Scientist: The target is a bacterial helicase, possibly just one domain of it. Here are the two chains.

Target: MKNIVYFDLETQKSAEDVGGWDKISRMQMSVGVTYSTARRDYLIYSEKKVNDLITELLRADLVVGFNNLRFDYEVLHGYTTLDLRQIPTLDMLAELQKRLEHRLSLDVIAAATLGLEKTSEGMQAIQWFKEGKLLEIAEYCCYDVKITRLVYEYGATHKQLFYKNRFGNKLSVPVSW

Starting binder: MKDEDFAVLKLSEEEEDGKPKIRVRVYDADTGEEINSYVAPDTRGAFKRFRREFPNVRIIFED

A model of the two together, with the target as the first chain:
Amino acid sequence: MKNIVYFDLETQKSAEDVGGWDKISRMQMSVGVTYSTARRDYLIYSEKKVNDLITELLRADLVVGFNNLRFDYEVLHGYTTLDLRQIPTLDMLAELQKRLEHRLSLDVIAAATLGLEKTSEGMQAIQWFKEGKLLEIAEYCCYDVKITRLVYEYGATHKQLFYKNRFGNKLSVPVSW
Amino acid sequence: MKDEDFAVLKLSEEEEDGKPKIRVRVYDADTGEEINSYVAPDTRGAFKRFRREFPNVRIIFED
């Protein structure tokens, strides 16, 4: 049975807090969330449990996410010397950038493809961390993992995703996963 | 982090009448005992119900 693990994390600090986007490994994870297709469960990880999260990712047959290669794995490189980019990974942002030559947000894709509401921003999760509101971060992160999974599954079945451009026109982009 | 009553949440998918639902198990972080279990329609509902029913409980993600 193939185990696909959908993954997202939130950080304690912004790029501004750490002095730039070349210092992502200093941002620190606040909450990480995985959804395992083999177990059909969500696991929620605090910073203290980051090594268990890394173990979960290493054991997956495929990790699916949105901007994992450039962001989430770089955050995790603050905790490990392992090259996490060696993990079999489908980064949906990376795949869509190849096809569109511009970035799209997961929110835009989820809204146009699935009719789902926009999610909170990552800066909100940083504020929640400063306030000790870990439950709110976990809820937000679980939702993003769910959305990541639903968008991936739609693309796997229908071989396309949708987005709206700045004029409000619904466009499609082919995907081959 | 605060020293308050703490819970660990575990969420898994279940099917109910062919529809996916979220089983939430709530554990006392100090004793490890399961103190509640409920089913919600989705992850957002799972957290909304937890917040409503356990307003004074903080969550820890522990091993």

Where is the site?

Colleague: It spans the target's strand from R40 to S46, nearby Y35, and a helical stretch from L134 to R149. The binder faces it with its first strand, its helix and its C-terminal loop. Every structure and binding effect here is computed, not measured. Each round is compared with the template, meaning the best design so far.

Scientist: Round one changes the binder's L to N at position 11 and F to T at position 61. Is binding enhanced?

Colleague: No, it's predicted to diminish. In the template, L11 on the first strand lies against the target's Y42 and pairs with it backbone to backbone. F61, in the terminal loop, rests on the target's I44, Y45, S46 and A138. The variant has no reliable pose, plausibly because smaller polar side chains cover these surfaces poorly.

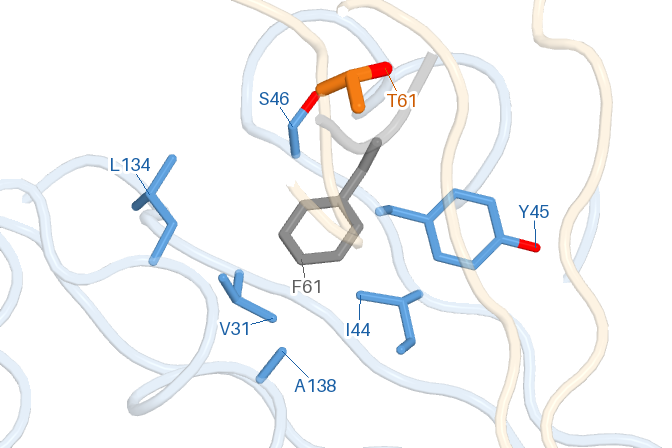
F to T at position 61 near the target's I44, Y45, S46 and A138, with the old side chain gray, the new one orange and target residues blue. Each close-up shows one of several predicted models, with close polar atoms joined by dashes; the description keeps to bonds found in a majority of the models.

Scientist: Do L to F at position 11 and E to I at position 13 weaken or strengthen binding?

Colleague: They weaken it, by prediction, and the binder can't be placed with confidence. Its strand residue E13 hydrogen-bonds to the target's Y35, pairs with the backbone of R40, and forms salt bridges with R40 and R149. Isoleucine has no carboxylate to offer, though the bulkier ring at 11 could also be responsible.

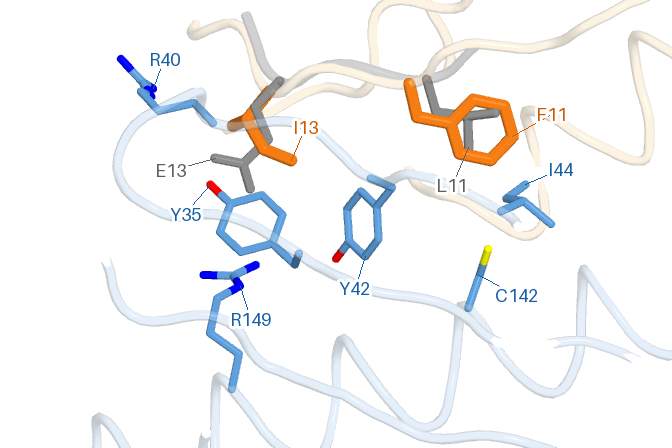
E to I at position 13 and L to F at position 11, with the target's Y35, R40, Y42 and R149.

Scientist: Would you expect R to S at position 51 and F to V at position 61 to help the binder engage?

Colleague: No, I'd expect them to hinder it. R51, on the binder's helix, leans on the target's L135 and forms salt bridges with E136 and E139. Serine lacks that charge and reach, while valine is much smaller than the ring it replaces. Either loss might explain why no dependable pose emerges.

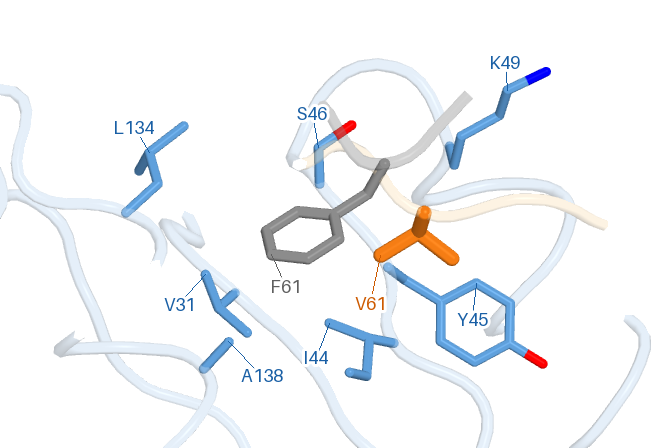
F to V at position 61, with the target's I44, Y45, S46 and A138.

Scientist: With A to I at position 7 and D to N at position 63, is the binder a weaker or stronger partner?

Colleague: Stronger, the predictions suggest, so this becomes the template. Position 7, on the first strand, has no consistent target contact either way. The binder's terminal residue goes from no lasting contact to grazing the target's K49 and D52. Removing a negative charge near D52 might help, but such faint contacts explain little.

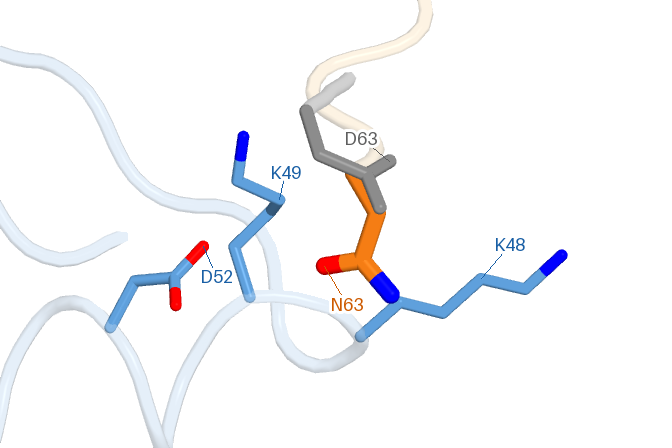
D to N at position 63, with the target's K49 and D52.

Scientist: Is binding enhanced by F to H at position 50 and F to Y at position 61?

Colleague: No, it's predicted to fall sharply, with no trustworthy pose. The binder's helix residue F50 sits on the target's L135, and F61 now lies against I44, L134 and A138. Both replacements keep a ring but add polar atoms, which may be costly to bury among these hydrophobic neighbors.

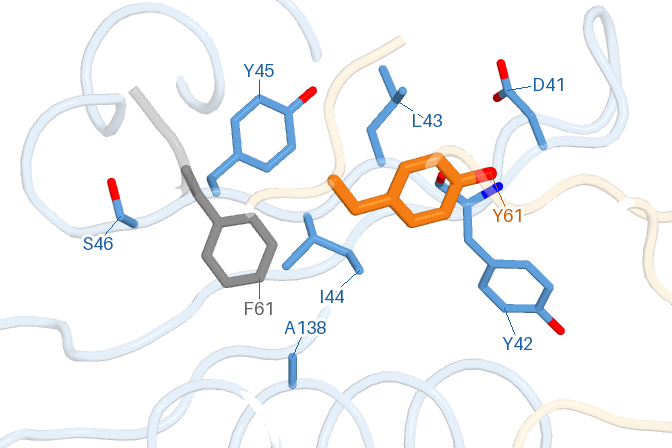
F to Y at position 61, laid onto the template's pose, with the target's I44, Y45, S46 and A138.

Scientist: Do L to K at position 11 and F to V at position 61 weaken or strengthen binding?

Colleague: They weaken predicted binding greatly, and the placement is again uncertain. Lysine brings a charge where leucine covers the target's Y42, and valine probably can't span I44, L134 and A138. The two effects can't be separated.

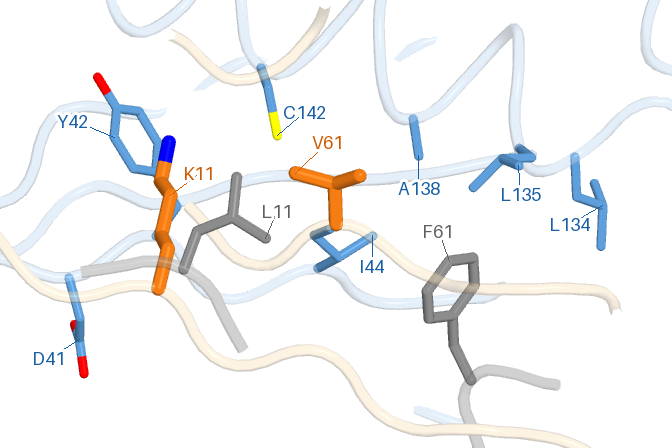
F to V at position 61 and L to K at position 11, laid onto the template's pose, with the target's Y42, I44, L134 and A138.

Scientist: Would you expect E to F at position 14, I to T at position 35, D to S at position 42 and T to D at position 43 to help?

Colleague: No, they should hinder predicted engagement, so the template stays. Binder positions 14 and 42 lose faint contacts with the target's R40 and K146 respectively, while 35, on the third strand, has no steady contact. On the binder's helix, 43 trades packing on the target's Y42 for a salt bridge with K146.

The pose shifts too. The binder's K10 picks up the target's D41 and L43, but S12 leaves D41, R44 leaves Y143 and F61 leaves I44. The new salt bridges apparently don't repay the lost packing.

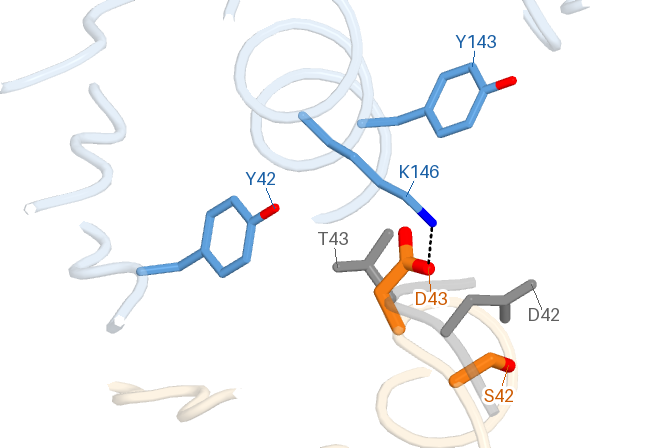
T to D at position 43 and D to S at position 42, with the target's Y42, Y143 and K146.

Scientist: Do E to D at position 4 and V to L at position 24 make a weaker or stronger partner?

Colleague: Weaker, it appears from the modelling. Neither binder position, 4 in the opening loop or 24 on the second strand, touches the target consistently before or after. The contacts don't explain this one.

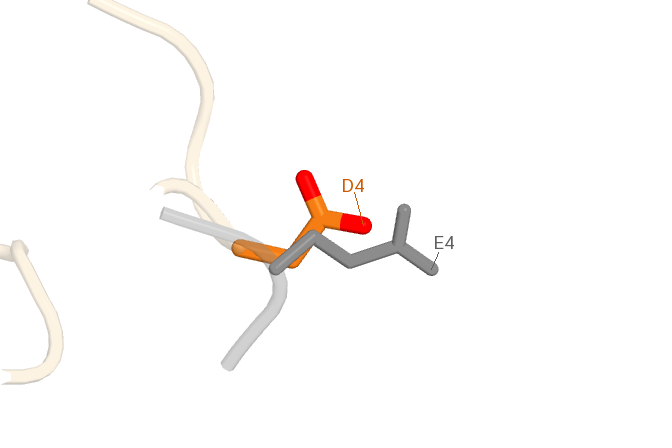
E to D at position 4, with the old binder laid onto the new pose and no target residue close enough to draw.

Scientist: Is binding enhanced by S to H at position 12 and E to I at position 15?

Colleague: Yes, it's predicted to be, and both are carried forward. On the binder's first strand, S12 rests against the target's D41, whereas histidine reaches R40 and hydrogen-bonds to the backbone of R39 and R40. I15 newly brushes R40, and E13 gains a backbone hydrogen bond to it. A better-fastened strand is a plausible reason, though neither edit is tested alone.

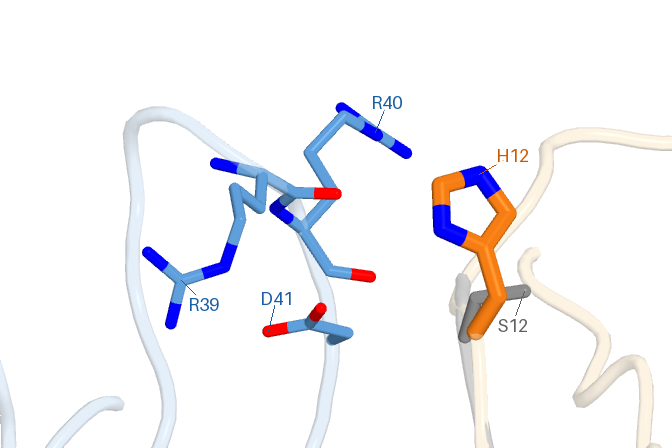
S to H at position 12, with the target's R39, R40 and D41.

Scientist: Do E to Y at position 4 and T to V at position 43 weaken or strengthen binding?

Colleague: They strengthen it in the prediction, giving a new template. Position 4 still has no regular contact, and 43 lies against the target's Y42 before and after. Valine swaps threonine's hydroxyl for a methyl, which may suit that aromatic neighbor. That would fit the earlier setback with aspartate, but it remains an inference.

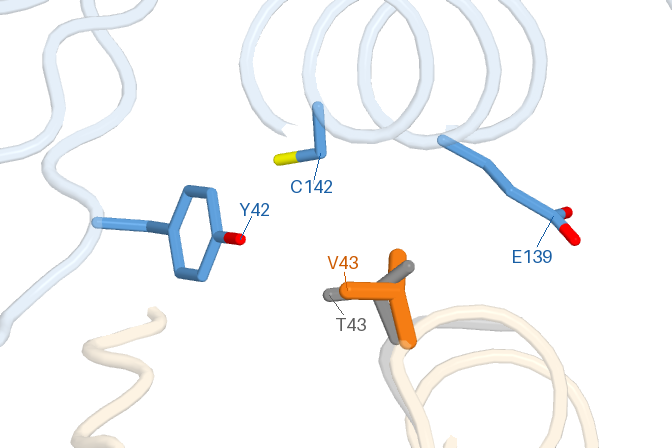
T to V at position 43, with the target's Y42, E139 and C142.

Scientist: Would you expect F to N at position 47 and F to M at position 61 to help?

Colleague: No, I'd expect them to hinder binding badly. F47, on the binder's helix, covers the target's L135, A138, E139 and C142, while F61 meets I44, S46 and A138. With a small amide and a flexible chain instead, no convincing pose remains. The rings probably work together to cover this patch.

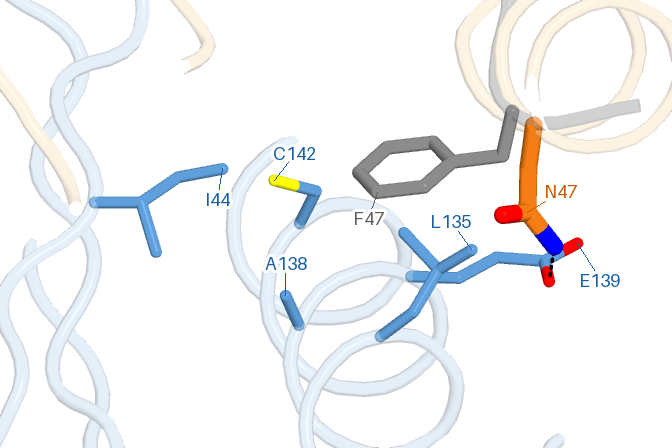
F to N at position 47, with the target's L135, A138, E139 and C142.

Scientist: Take D to P at position 5, F to V at position 50, V to S at position 57 and I to V at position 59. Weaker or stronger partner?

Colleague: Stronger, as modelled, and all four enter the template. The binder's loop positions 5 and 57 make no steady contact. V50 only skims the target's L135, where F50 packs, and the binder's I60 leaves it, but loop residue V59 moves onto it. The binder's V43 also gains the target's C142, and N63 gains Y45. So 50 needn't be aromatic, at least with a neighbor covering L135.

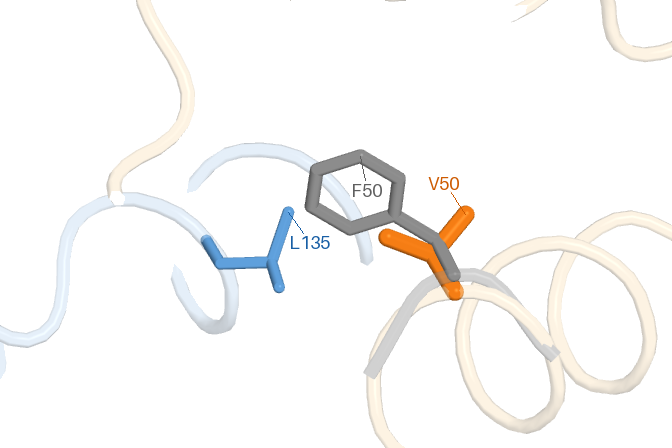
F to V at position 50, with the target's L135.

Scientist: Is binding enhanced by F to M at position 47 and F to Y at position 61?

Colleague: No, the prediction is greatly diminished binding. M47 keeps the target's L135 and E139 but loses A138 and C142. Y61 keeps I44 and Y45 but loses S46, L134 and A138. The binder's R44 gains E139, while V59 leaves L135 and N63 leaves L43. Even these conservative swaps seem to loosen the packing around A138.

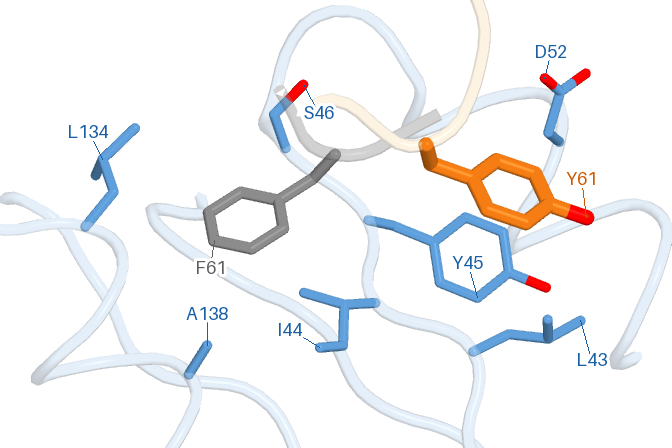
F to Y at position 61, with the target's I44, Y45, L134 and A138.

Scientist: Do I to T at position 22 and V to L at position 24 weaken or strengthen binding?

Colleague: They strengthen predicted binding, and both are kept. On the binder's second strand, 22 loses its contact with the target's Y42, and 24 still has no stable one. H12 gives up R39 and R40 for D41, while the binder's R44 forms a salt bridge with E139. That bridge may help, but the contacts offer no clear explanation. L24 also appears in a losing round, so it can't simply take the credit.

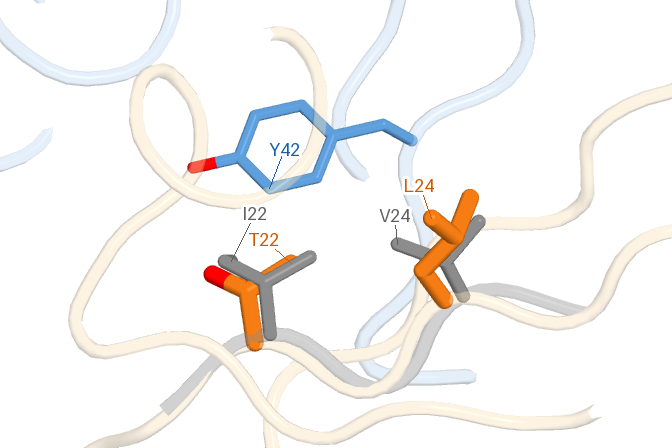
I to T at position 22 and V to L at position 24, with the target's Y42.

Scientist: Would you expect F to M at position 61 and N to R at position 63 to help?

Colleague: No, they're expected to hinder engagement severely. M61 meets the target's I44, S46 and L134, but drops the ring's contacts with L135 and A138. Where N63 rests on Y45, arginine only grazes L43, Y45 and D52. The binder's E13 gains a hydrogen bond to Y42, but R44 loses its bridge to E139. Methionine may lack the breadth to link the target's strand and helix.

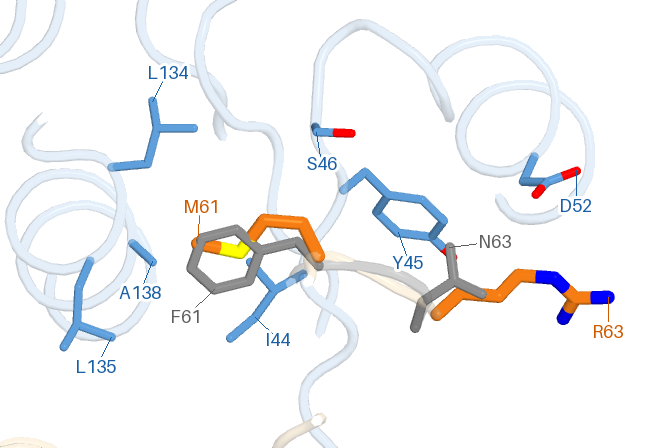
F to M at position 61 and N to R at position 63, with the target's I44, Y45, L134, L135 and A138.

Scientist: Do L to T at position 11 and R to P at position 44 make a weaker or stronger partner?

Colleague: Much weaker, the predictions indicate. T11 loses both packing and backbone pairing with the target's Y42 and just brushes D41. The binder's H12 leaves D41, and E13 loses its Y35 packing and R40 pairing. On the binder's helix, P44 touches the target's C142 and Y143 but can't keep arginine's bridge to E139. New contacts from the binder's D42, F47 and V50 apparently don't offset the peeling strand.

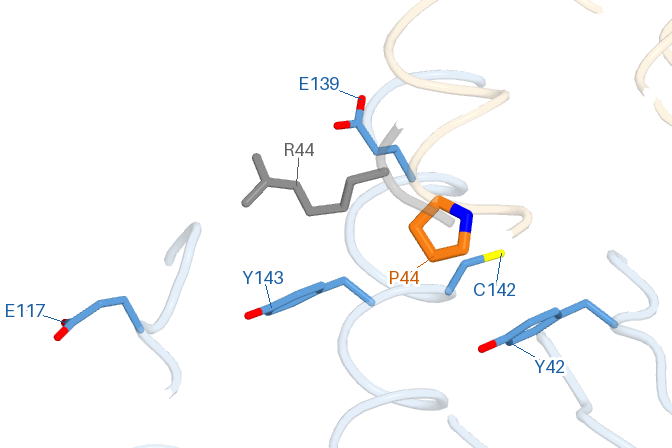
R to P at position 44, with the target's E139, C142 and Y143.

Scientist: Which design is best overall?

Colleague: The template from round fourteen, whose predicted interface is confident and far better than the starting one.

Final binder: MKDYPFIVLKLHEEIEDGKPKTRLRVYDADTGEEINSYVAPDVRGAFKRVRREFPNSRVIFEN

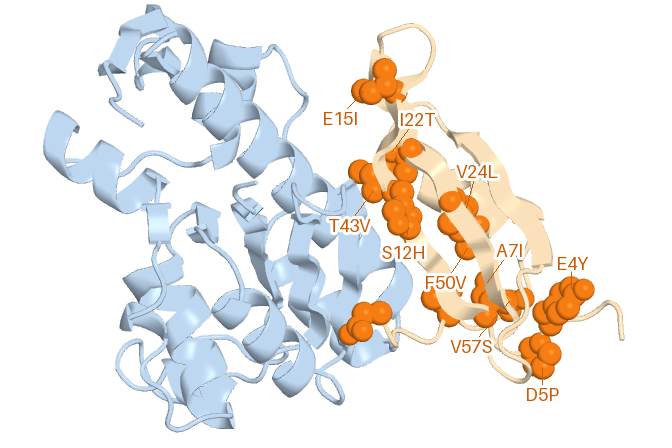
The whole final complex, with the target pale blue, the binder pale orange and side chains that differ from the start as orange spheres.

Scientist: So what does this target want from a binder?

Colleague: The predictions favor phenylalanine at binder positions 47 and 61, covering the patch formed by the target's I44, L134, L135, A138 and C142. Valines at 43 and 59 flank them. They also favor a paired strand, with leucine at 11 on the target's Y42, histidine at 12 beside D41, and glutamate at 13 reaching Y35 and R149. The binder's arginines at 44 and 51 meet the target's E139, and asparagine at 63 rests on Y45.

Edits always come in groups, so individual credit is uncertain. Still, every round that replaces the binder's L11, F47 or F61 fares worse. The predictions argue against changing those, even conservatively, and against trading hydrophobic packing or strand pairing for a new salt bridge.